# Changing an antibody Fv against a Rhodopirellula signal peptide and transmembrane protein

The target, a signal peptide and transmembrane protein from Rhodopirellula (possibly one domain of it): MSSNSPSQRPPANELTAEELILQMEVEEVQELLGDMGFDPRPEFARGIQQLVASLGSLDAAIIALQDNLVQRRAA

The starting Fv, numbered sequentially along each of its VH and VL chains: VH: EVQLVQSGAEVKKPGESLKISCKGSGYTYGHILDGWVRQMPGKGLEWMGIISLYDLGARYSPSFQGQVTISADKSITTAYLQWSSLKASDTAMYYCARAKALLLRFYWGQGTLVTVSS VL: DIVMTQTPLSSPVTLGQPASISCRSSQSLVAFLSIQRLSWLQQRPGQPPRLLIYDASKRASGVPDRFSGSGAGTDFTLKISRVEAEDVGVYYCMQVLKTPYTFGGGTKVEIK

Co-folded model of the target and the binder:
């Protein structure tokens, strides 16, 4: 019986947004950021992945990124 | 743009097997979901199940679990819906719909009419 | 399963007049980033469903601006500001928060 499938993991529709973001390549995250209306630069995509990994929350990661941008403009 | 092309209409007898397909030219990279939807004549839409084209994991609505098989060949971005033994009550239009997993913006194929009659 | 209740079942409308379609879910459809996991679909006679609105309020590519979606949580509305002949068909709401995804019963829009 062939075992060339990575189906040991749950289907993608069962994963949380955080789990999905952490599985993605940077290029895929860039596309999704653009589709959601965010800046799709690769450093922002990597930054979101790193913040999700450290904070455990996509909402928190986005807030942290947005707060950083607001503080830079205010300074 | 996502474009989904489904296999052609089928006329079958009860007890026969059938495999219909949905090939995409868009959403061909990354965590892509392909869902299957039944529309019985004159009725609304029913979600049958879904497969990830990334890891080939499939999940079914309870009323379709064990009634059909959903599969895919990600090398040609094609998903399949399959019956081992058709019933007359399987006569319906079947749509595939595809989305990026995080966005869940489903784009629809043209449909495959399946007619099962003696 | 999340139950989607759609009203009215039929909406006969004079050409050029507005139409309004309501959809209620049995559970809140709020996801991450306050995204509303509610889509609206259009099915013209003899055609497949077409994505019209995603995330409750955002128009899909190529959808005219006379279509607008609103709502949050459990109550959602699709409006057509001026119904045209090409808008005849059945409209469905669809929740995409939790599998199995589910649809409203449909609203038939027709010209009277």
């Amino acid at each position: 019986m062939s075992s060339n499938s990575p189906s040991q993991r749950p289907p993608a529709n069962e994963l949380t947004a955080e789990e999905l973001i952490l599985q993605m390549e940077v290029e895929e995250v860039q596309e999704l950021l653009g589709d959601m209306g965010f800046d799709p630069r690769p450093e922002f995509a990597r930054g979101i992945q790193q913040l999700v990994a450290s904070l455990g929350s996509l909402d928190a990661a986005i807030i942290a990124l947005q707060d950083n941008l607001v503080q830079r403009r205010a300074a | 743009e996502v474009q989904l092309v489904q296999s052609g209409a089928e006329v079958k007898k009860p007890g026969e097997s059938l495999k219909i397909s949905c090939k995409g030219s868009g959403y061909t990279y990354g965590h892509i979901l392909d869902g299957w939807v039944r529309q019985m004549p004159g009725k609304g839409l029913e979600w049958m199940g879904i497969i990830s084209l990334y890891d080939l994991g499939a999940r079914y609505s309870p009323s379709f679990q064990g009634q059909v098989t959903i599969s895919a060949d990600k090398s040609i971005t094609t998903a399949y819906l399959q019956w081992s033994s058709l019933k007359a009550s399987d006569t319906a239009m079947y749509y595939c719909a595809r989305a990026k997993a995080l966005l869940l913006r489903f784009y629809w194929g043209q449909g495959t009419l399946v007619t099962v009659s003696s | 399963d999340i139950v989607m209740t759609q009203t009215p079942l039929s909406s006969p409308v004079t050409l050029g007049q507005p139409a309004s379609i309501s959809c209620r879910s049995s559970q809140s459809l709020v996801a991450f980033l306050s995204i509303q996991r509610l889509s609206w679909l259009q099915q013209r006679p003899g055609q497949p469903p077409r994505l019209l609105i995603y995330d409750a309020s955002k128009r899909a590519s190529g959808v005219p601006d006379r279509f607008s979606g609103s709502g949050a949580g459990t109550d959602f509305t699709l409006k057509i500001s001026r119904v045209e002949a090409e808008d005849v068909g059945v409209y469905y709401c669809m929740q995409v928060l939790k599998t199995p995804y589910t649809f409203g019963g449909g609203t038939k829009v027709e010209i009277k």

All structures and outcomes described here were computed, not measured.

## Step 1: VH His31Arg and Arg59Lys

There was reason to expect that VH His31Arg with Arg59Lys would make binding much weaker than in the starting design, which served as the reference. VH His31 had hydrogen-bonded to target Gln23 and Glu28, and VH Arg59 had formed a salt bridge with target Glu14. Although both replacements could in principle pair with glutamate, the variant could not be placed reliably, and neither change was kept.

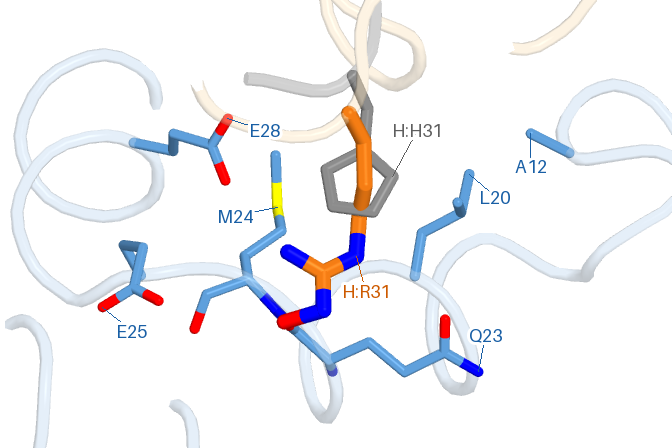
VH His31Arg near target Gln23, Met24 and Glu28, with the old side chain gray, the new one orange and target residues blue. The close-ups each come from a single predicted structure, whose polar contacts are dashed; the text goes by what most predictions agree on, which may be fewer bonds.

## Step 2: VH Leu102Asp and VL Tyr101Gly

With VH Leu102Asp and VL Tyr101Gly, affinity was predicted to fall sharply. VH Leu102 had rested against target Ala17, Ile21 and Leu32, while VL Tyr101 only grazed target Asn13. No dependable pose emerged for this discarded pair. The cost of burying a carboxylate among nonpolar groups was a plausible cause, though it was not isolated.

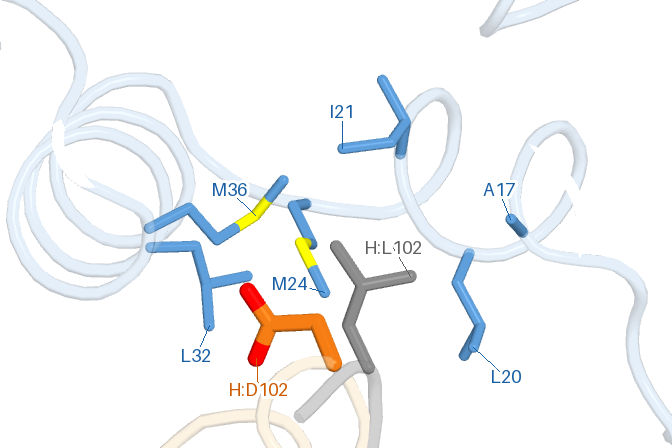
VH Leu102Asp, overlaid on the reference pose, near target Ala17, Ile21 and Leu32.

## Step 3: VL Phe32Lys

The modelled interface for VL Phe32Lys was worse than that of the reference, which stood. The ring had lain against target Ala17, Met36 and Leu58. The variant's placement was uncertain, but a long, charged side chain probably suited that nonpolar patch poorly.

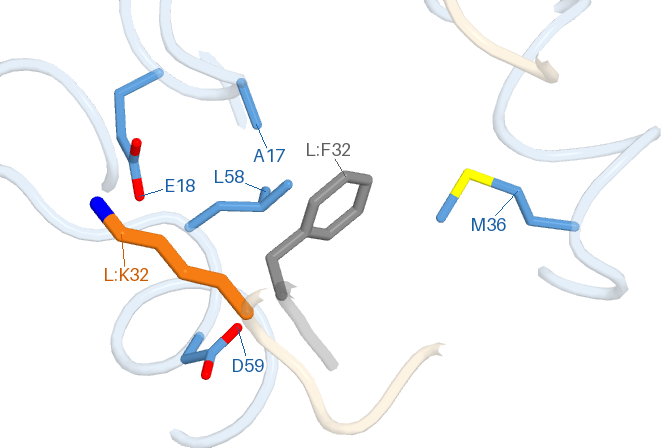
VL Phe32Lys, overlaid on the reference pose, near target Ala17, Met36 and Leu58.

## Step 4: VH Tyr29His and Asp55Gly

The changes were VH Tyr29His and Asp55Gly, and the predicted effect was a much looser hold. VH Tyr29 had leaned on target Glu28, and VH Asp55 had skimmed target Arg9 through Ala12. These modest contacts did not explain so large a loss, and the variant had no trustworthy pose. Both changes were dropped.

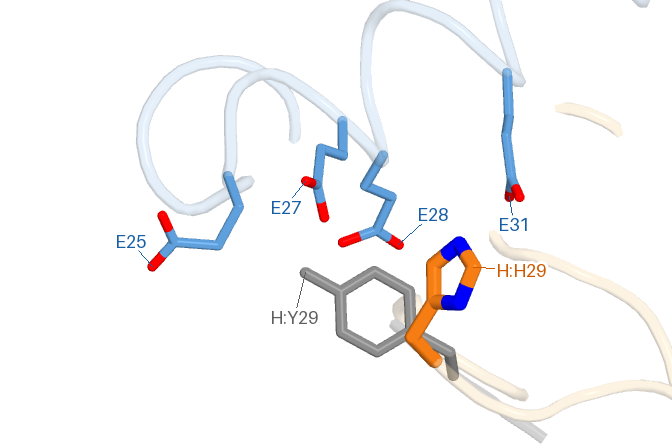
VH Tyr29His, overlaid on the reference pose, near target Glu27, Glu28 and Glu31.

## Step 5: VH Gly57Val

When VH Gly57Val was applied, predicted binding went up. Glycine had scarcely reached target Pro11, whereas valine settled against it and made a backbone hydrogen bond to target Asn13. VH Tyr54 also gained contact with target Ala12. The branched side chain probably gave the proline ring a nonpolar partner while steadying the binder's loop. This variant became the reference.

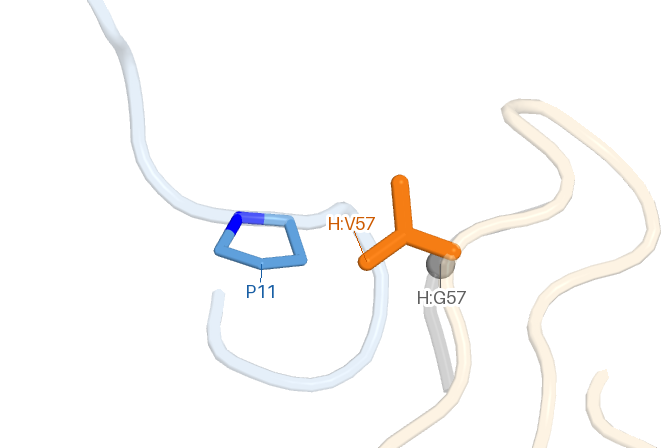
VH Gly57Val beside target Pro11.

## Step 6: VH Tyr29Phe and VL Leu33Phe

VH Tyr29Phe with VL Leu33Phe was expected to make binding weaker. Lacking the hydroxyl, VH Phe29 lost a hydrogen bond to target Glu31 and lay against target Glu27 and Glu28. VL Phe33 kept leucine's contacts with target Asp59 and Ile62 and added target Met36, Phe38 and Leu58, while VH Tyr54 left target Ala12. Broader contact in one place did not ensure a better interface, and the pair was set aside.

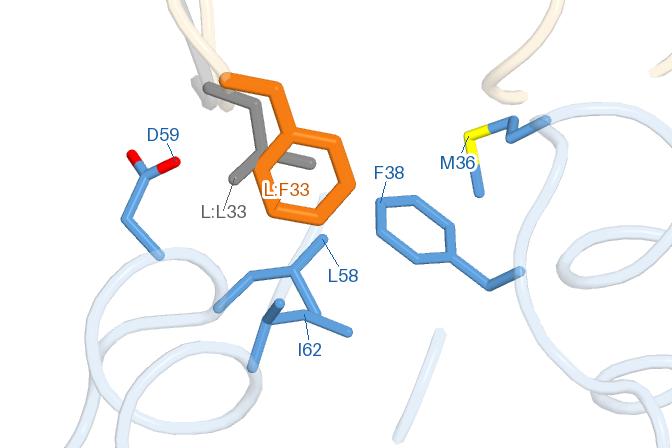
VL Leu33Phe among target Met36, Phe38, Leu58, Asp59 and Ile62.

## Step 7: VH Tyr29Arg and VL Phe32Asn

With VH Tyr29Arg and VL Phe32Asn, predicted affinity stayed about level, leaving the reference in place. VH Arg29 lost the bond to target Glu31 and found no lasting partner. VL Asn32 gave up target Ala17 and Met36, kept Leu58, and hydrogen-bonded to target Glu18 and Asp59. Polar bonds at the patch's edge may have offset the lost packing.

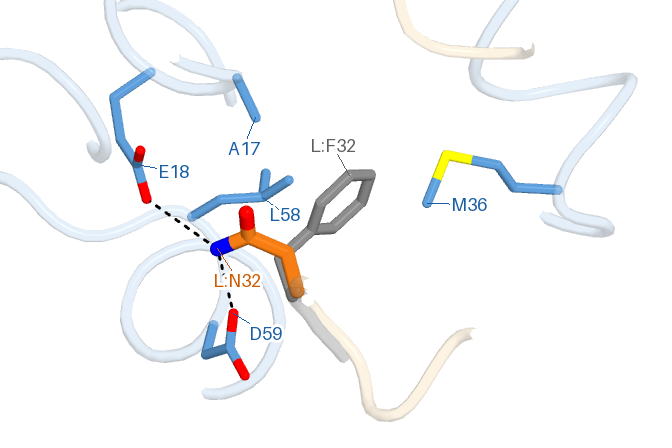
VL Phe32Asn near target Glu18, Leu58 and Asp59.

## Step 8: VH His31Ala

The computed interface for VH His31Ala was far worse than that of the reference. Histidine had fitted against target Leu20, Gln23 and Met24 while hydrogen-bonding to Gln23 and Glu28. A methyl group offered neither that reach nor those side-chain bonds, which probably explained the lack of a convincing pose. Histidine was retained.

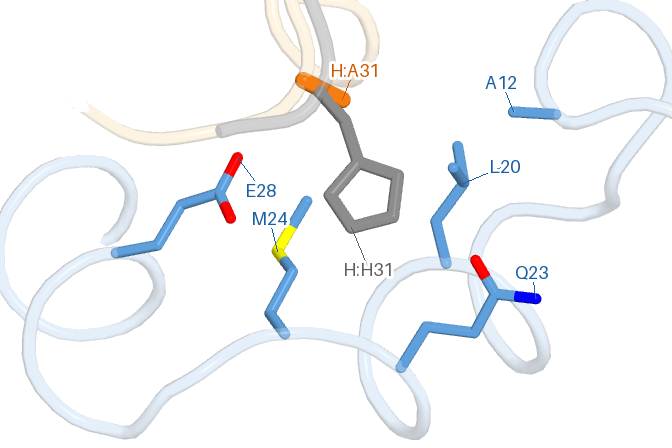
VH His31Ala, overlaid on the reference pose, near target Leu20, Gln23, Met24 and Glu28.

## Step 9: VH His31Met and Arg105Asn

The changes were VH His31Met and Arg105Asn, and the expected hold was far looser. Methionine supplied bulk without histidine's polar nitrogens, and asparagine was shorter than the arginine that had hydrogen-bonded to the backbone of target Asp35. Either could have mattered, but the complex was too uncertain to tell. Neither was kept.

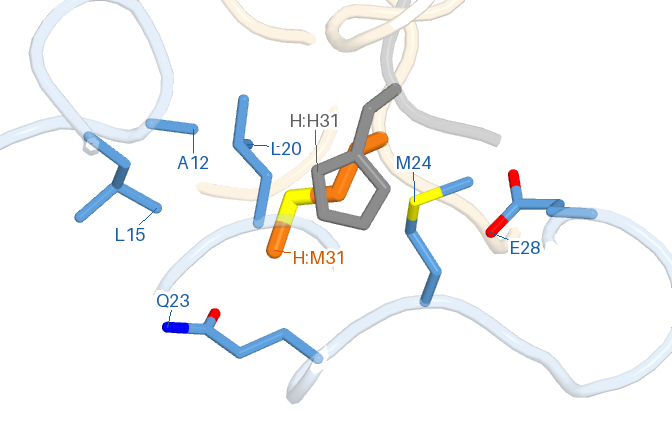
VH His31Met near target Leu20, Gln23, Met24 and Glu28.

## Step 10: VH Tyr29Phe

When VH Tyr29Phe was applied alone, predicted binding stayed roughly flat, and the reference stood. The ring again traded its bond to target Glu31 for contact with target Glu27 and Glu28. The hydroxyl thus seemed dispensable, and its removal alone did not account for step 6.

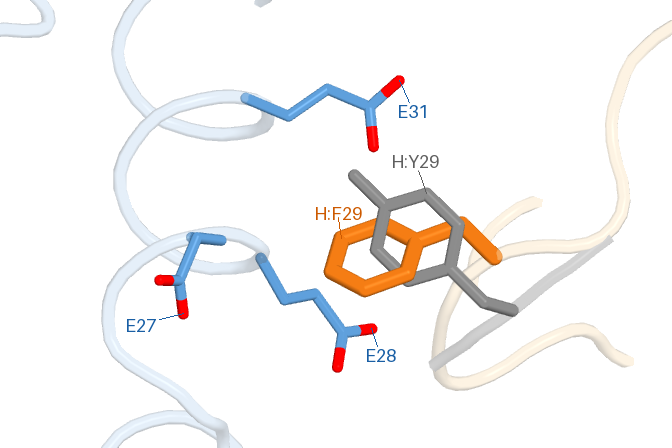
VH Tyr29Phe beside target Glu27, Glu28 and Glu31.

## Step 11: VH His31Pro and Tyr54Leu

There was reason to expect much weaker binding from VH His31Pro with Tyr54Leu. Proline removed both the imidazole and the backbone NH at a position bonded to target Gln23 and Glu28, while leucine replaced the ring touching target Ala12. No reliable pose resulted, and the pair was dropped. Given step 8, losing histidine may have been enough.

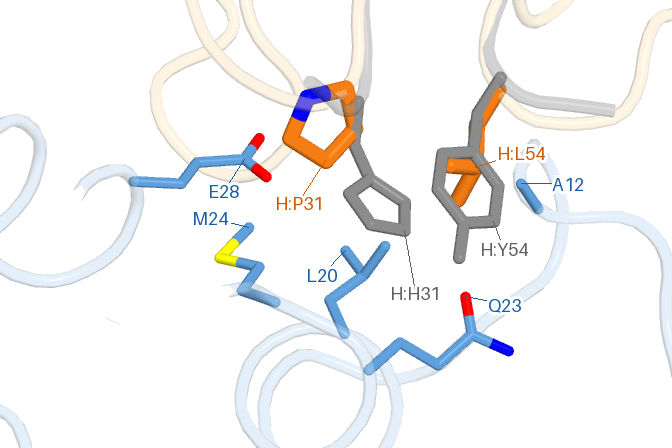
VH His31Pro and Tyr54Leu, overlaid on the reference pose, near target Ala12, Gln23 and Glu28.

## Step 12: VH Gly30Lys and VL Leu33Phe

With VH Gly30Lys and VL Leu33Phe, affinity was predicted to rise greatly. Where glycine had only brushed target Glu28, VH Lys30 lay against it and made a backbone hydrogen bond, bringing positive charge to an acidic stretch. VL Phe33 reached target Met36 and Phe38 while retaining Ile62 and the backbone bond to Asp59.

Elsewhere, VH Tyr29 gained packing with target Met24 and Glu31, and VH Leu102 with target Leu20. The losses included the salt bridge from VH Lys100 to target Asp35. Since VL Phe33 had also appeared in the unfavorable step 6, the lysine or the combination may have been decisive. Both changes entered the reference.

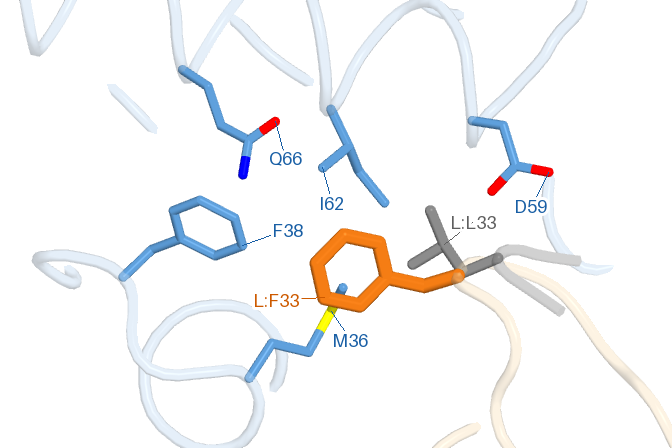
VL Leu33Phe near target Met36, Phe38, Asp59 and Ile62.

## Step 13: VH Leu104Pro and VL Lys98Gln

The modelled interface for VH Leu104Pro with VL Lys98Gln was better than that of the reference, and both were carried forward. Neither position touched the target consistently before or after, so contacts did not explain the gain. Proline might have stiffened the loop bearing VH Leu102 and Leu103, but its share was unknown.

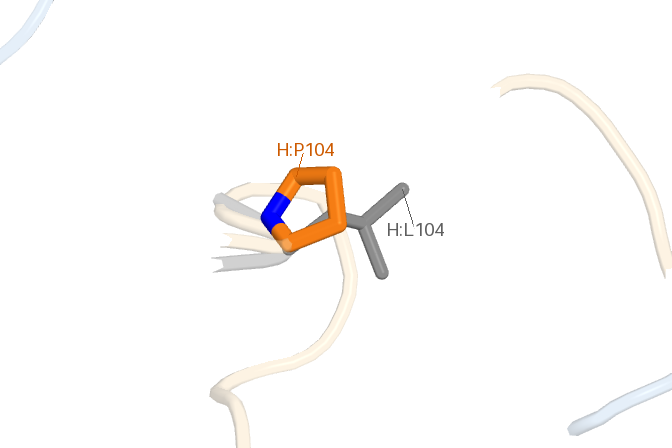
VH Leu104Pro, with no target residue near enough to be drawn.

## Step 14: VH His31Ile and VL Phe32Tyr

The changes were VH His31Ile and VL Phe32Tyr, and the computed hold was much looser. VH Ile31 touched only target Leu20, forfeiting the bonds to Gln23 and Glu28. VL Tyr32 kept target Ala17 and Leu58 but lost Leu32 and Met36. VH Tyr29 and Tyr54 also shed contacts. The rejected pair again suggested a need for histidine, although the added hydroxyl may have contributed.

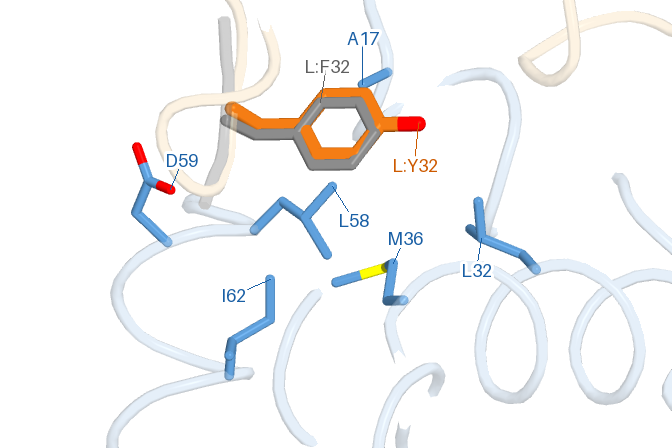
VL Phe32Tyr among target Ala17, Leu32, Met36 and Leu58.

## Step 15: VH Ile50Val

When VH Ile50Val was applied, predicted binding hardly moved. Both side chains merely grazed target Asn13, so the missing carbon probably mattered little. The reference kept isoleucine.

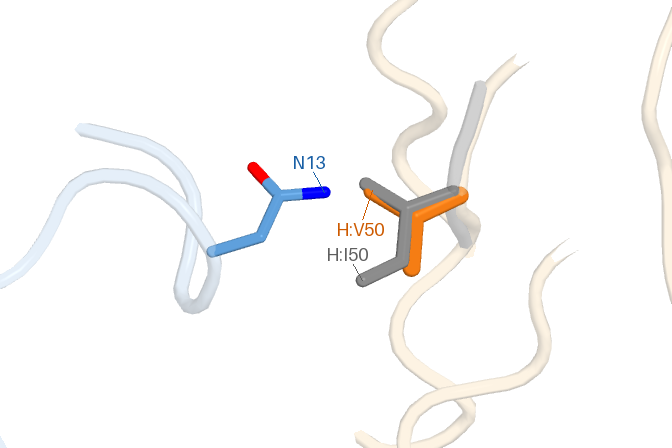
VH Ile50Val near target Asn13.

## Step 16: VH Tyr29Arg and Lys100Gln

VH Tyr29Arg with Lys100Gln was expected to make binding much weaker. VH Gln100 shifted to target Glu28, and VH Arg29 took over the salt bridge with target Glu31 but lost tyrosine's contact with target Met24. VH His31 also lost its side-chain bond to target Glu28. Relocating the charge apparently disturbed the surrounding network, and neither change was adopted.

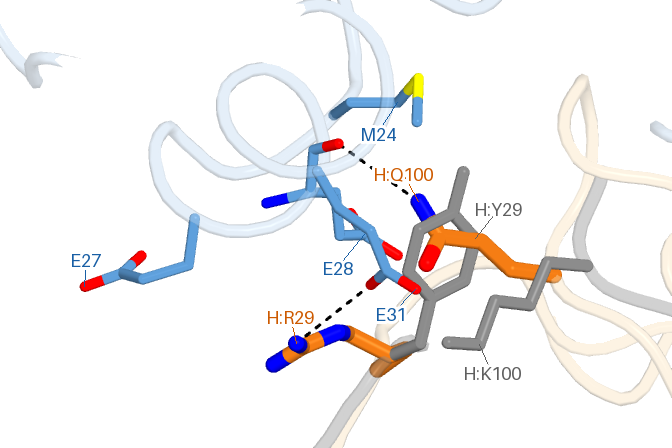
VH Tyr29Arg and Lys100Gln near target Met24, Glu28 and Glu31.

## Step 17: VH Lys30Thr and VL Gln36Asn

With VH Lys30Thr and VL Gln36Asn, predicted affinity fell steeply. VH Thr30 kept the backbone bond to target Glu28 and added a side-chain bond, but lost the contact that lysine by then made with target Glu25. VH His31 no longer packed against target Glu28, and VL position 36 had no stable target contact in either form. Losing positive charge beside the glutamates was a possible cause, and the pair was dropped.

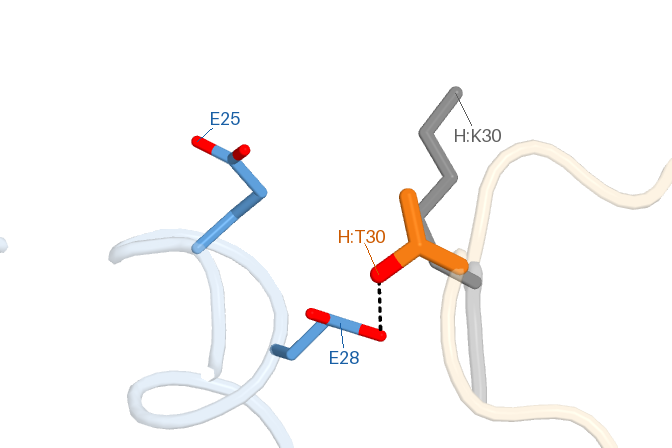
VH Lys30Thr beside target Glu25 and Glu28.

## The final design and what the predictions favored

The best design came from step 13 and was predicted to bind far better than the start. It carried VH Gly30Lys, Gly57Val and Leu104Pro, with VL Leu33Phe and Lys98Gln.

Final sequence: VH: EVQLVQSGAEVKKPGESLKISCKGSGYTYKHILDGWVRQMPGKGLEWMGIISLYDLVARYSPSFQGQVTISADKSITTAYLQWSSLKASDTAMYYCARAKALLPRFYWGQGTLVTVSS VL: DIVMTQTPLSSPVTLGQPASISCRSSQSLVAFFSIQRLSWLQQRPGQPPRLLIYDASKRASGVPDRFSGSGAGTDFTLKISRVEAEDVGVYYCMQVLQTPYTFGGGTKVEIK

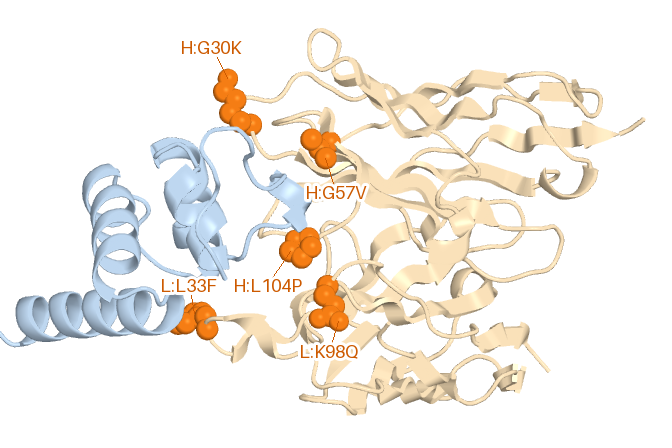
The final complex, with the target pale blue, the binder pale orange and side chains that differ from the start as orange spheres.

Along the target's acidic stretch, the predictions favored histidine at VH 31, bonded to target Gln23 and Glu28. Around it they favored tyrosine at VH 29, where phenylalanine was also tolerated, and lysines at VH 30 and 100, though the lysines were judged only in paired changes. VH Arg59 and Arg105 supplied further salt bridges, to target Glu14 and Asp35.

On the nonpolar surface, the favored design set leucines at VH 102 and 103 against target Leu32, and phenylalanines at VL 32 and 33 against target Met36. Asparagine at VL 32 was tolerated in one pairing. Valine at VH 57, against target Pro11, gave the only gain traced to a single change, while VH Pro104 and VL Gln98 helped as a pair without steady target contact.

The predictions argued most clearly against replacing VH His31 or putting lysine at VL 32. Less directly, they disfavored an acid at VH 102 and the removal of positive charges facing the target's glutamates.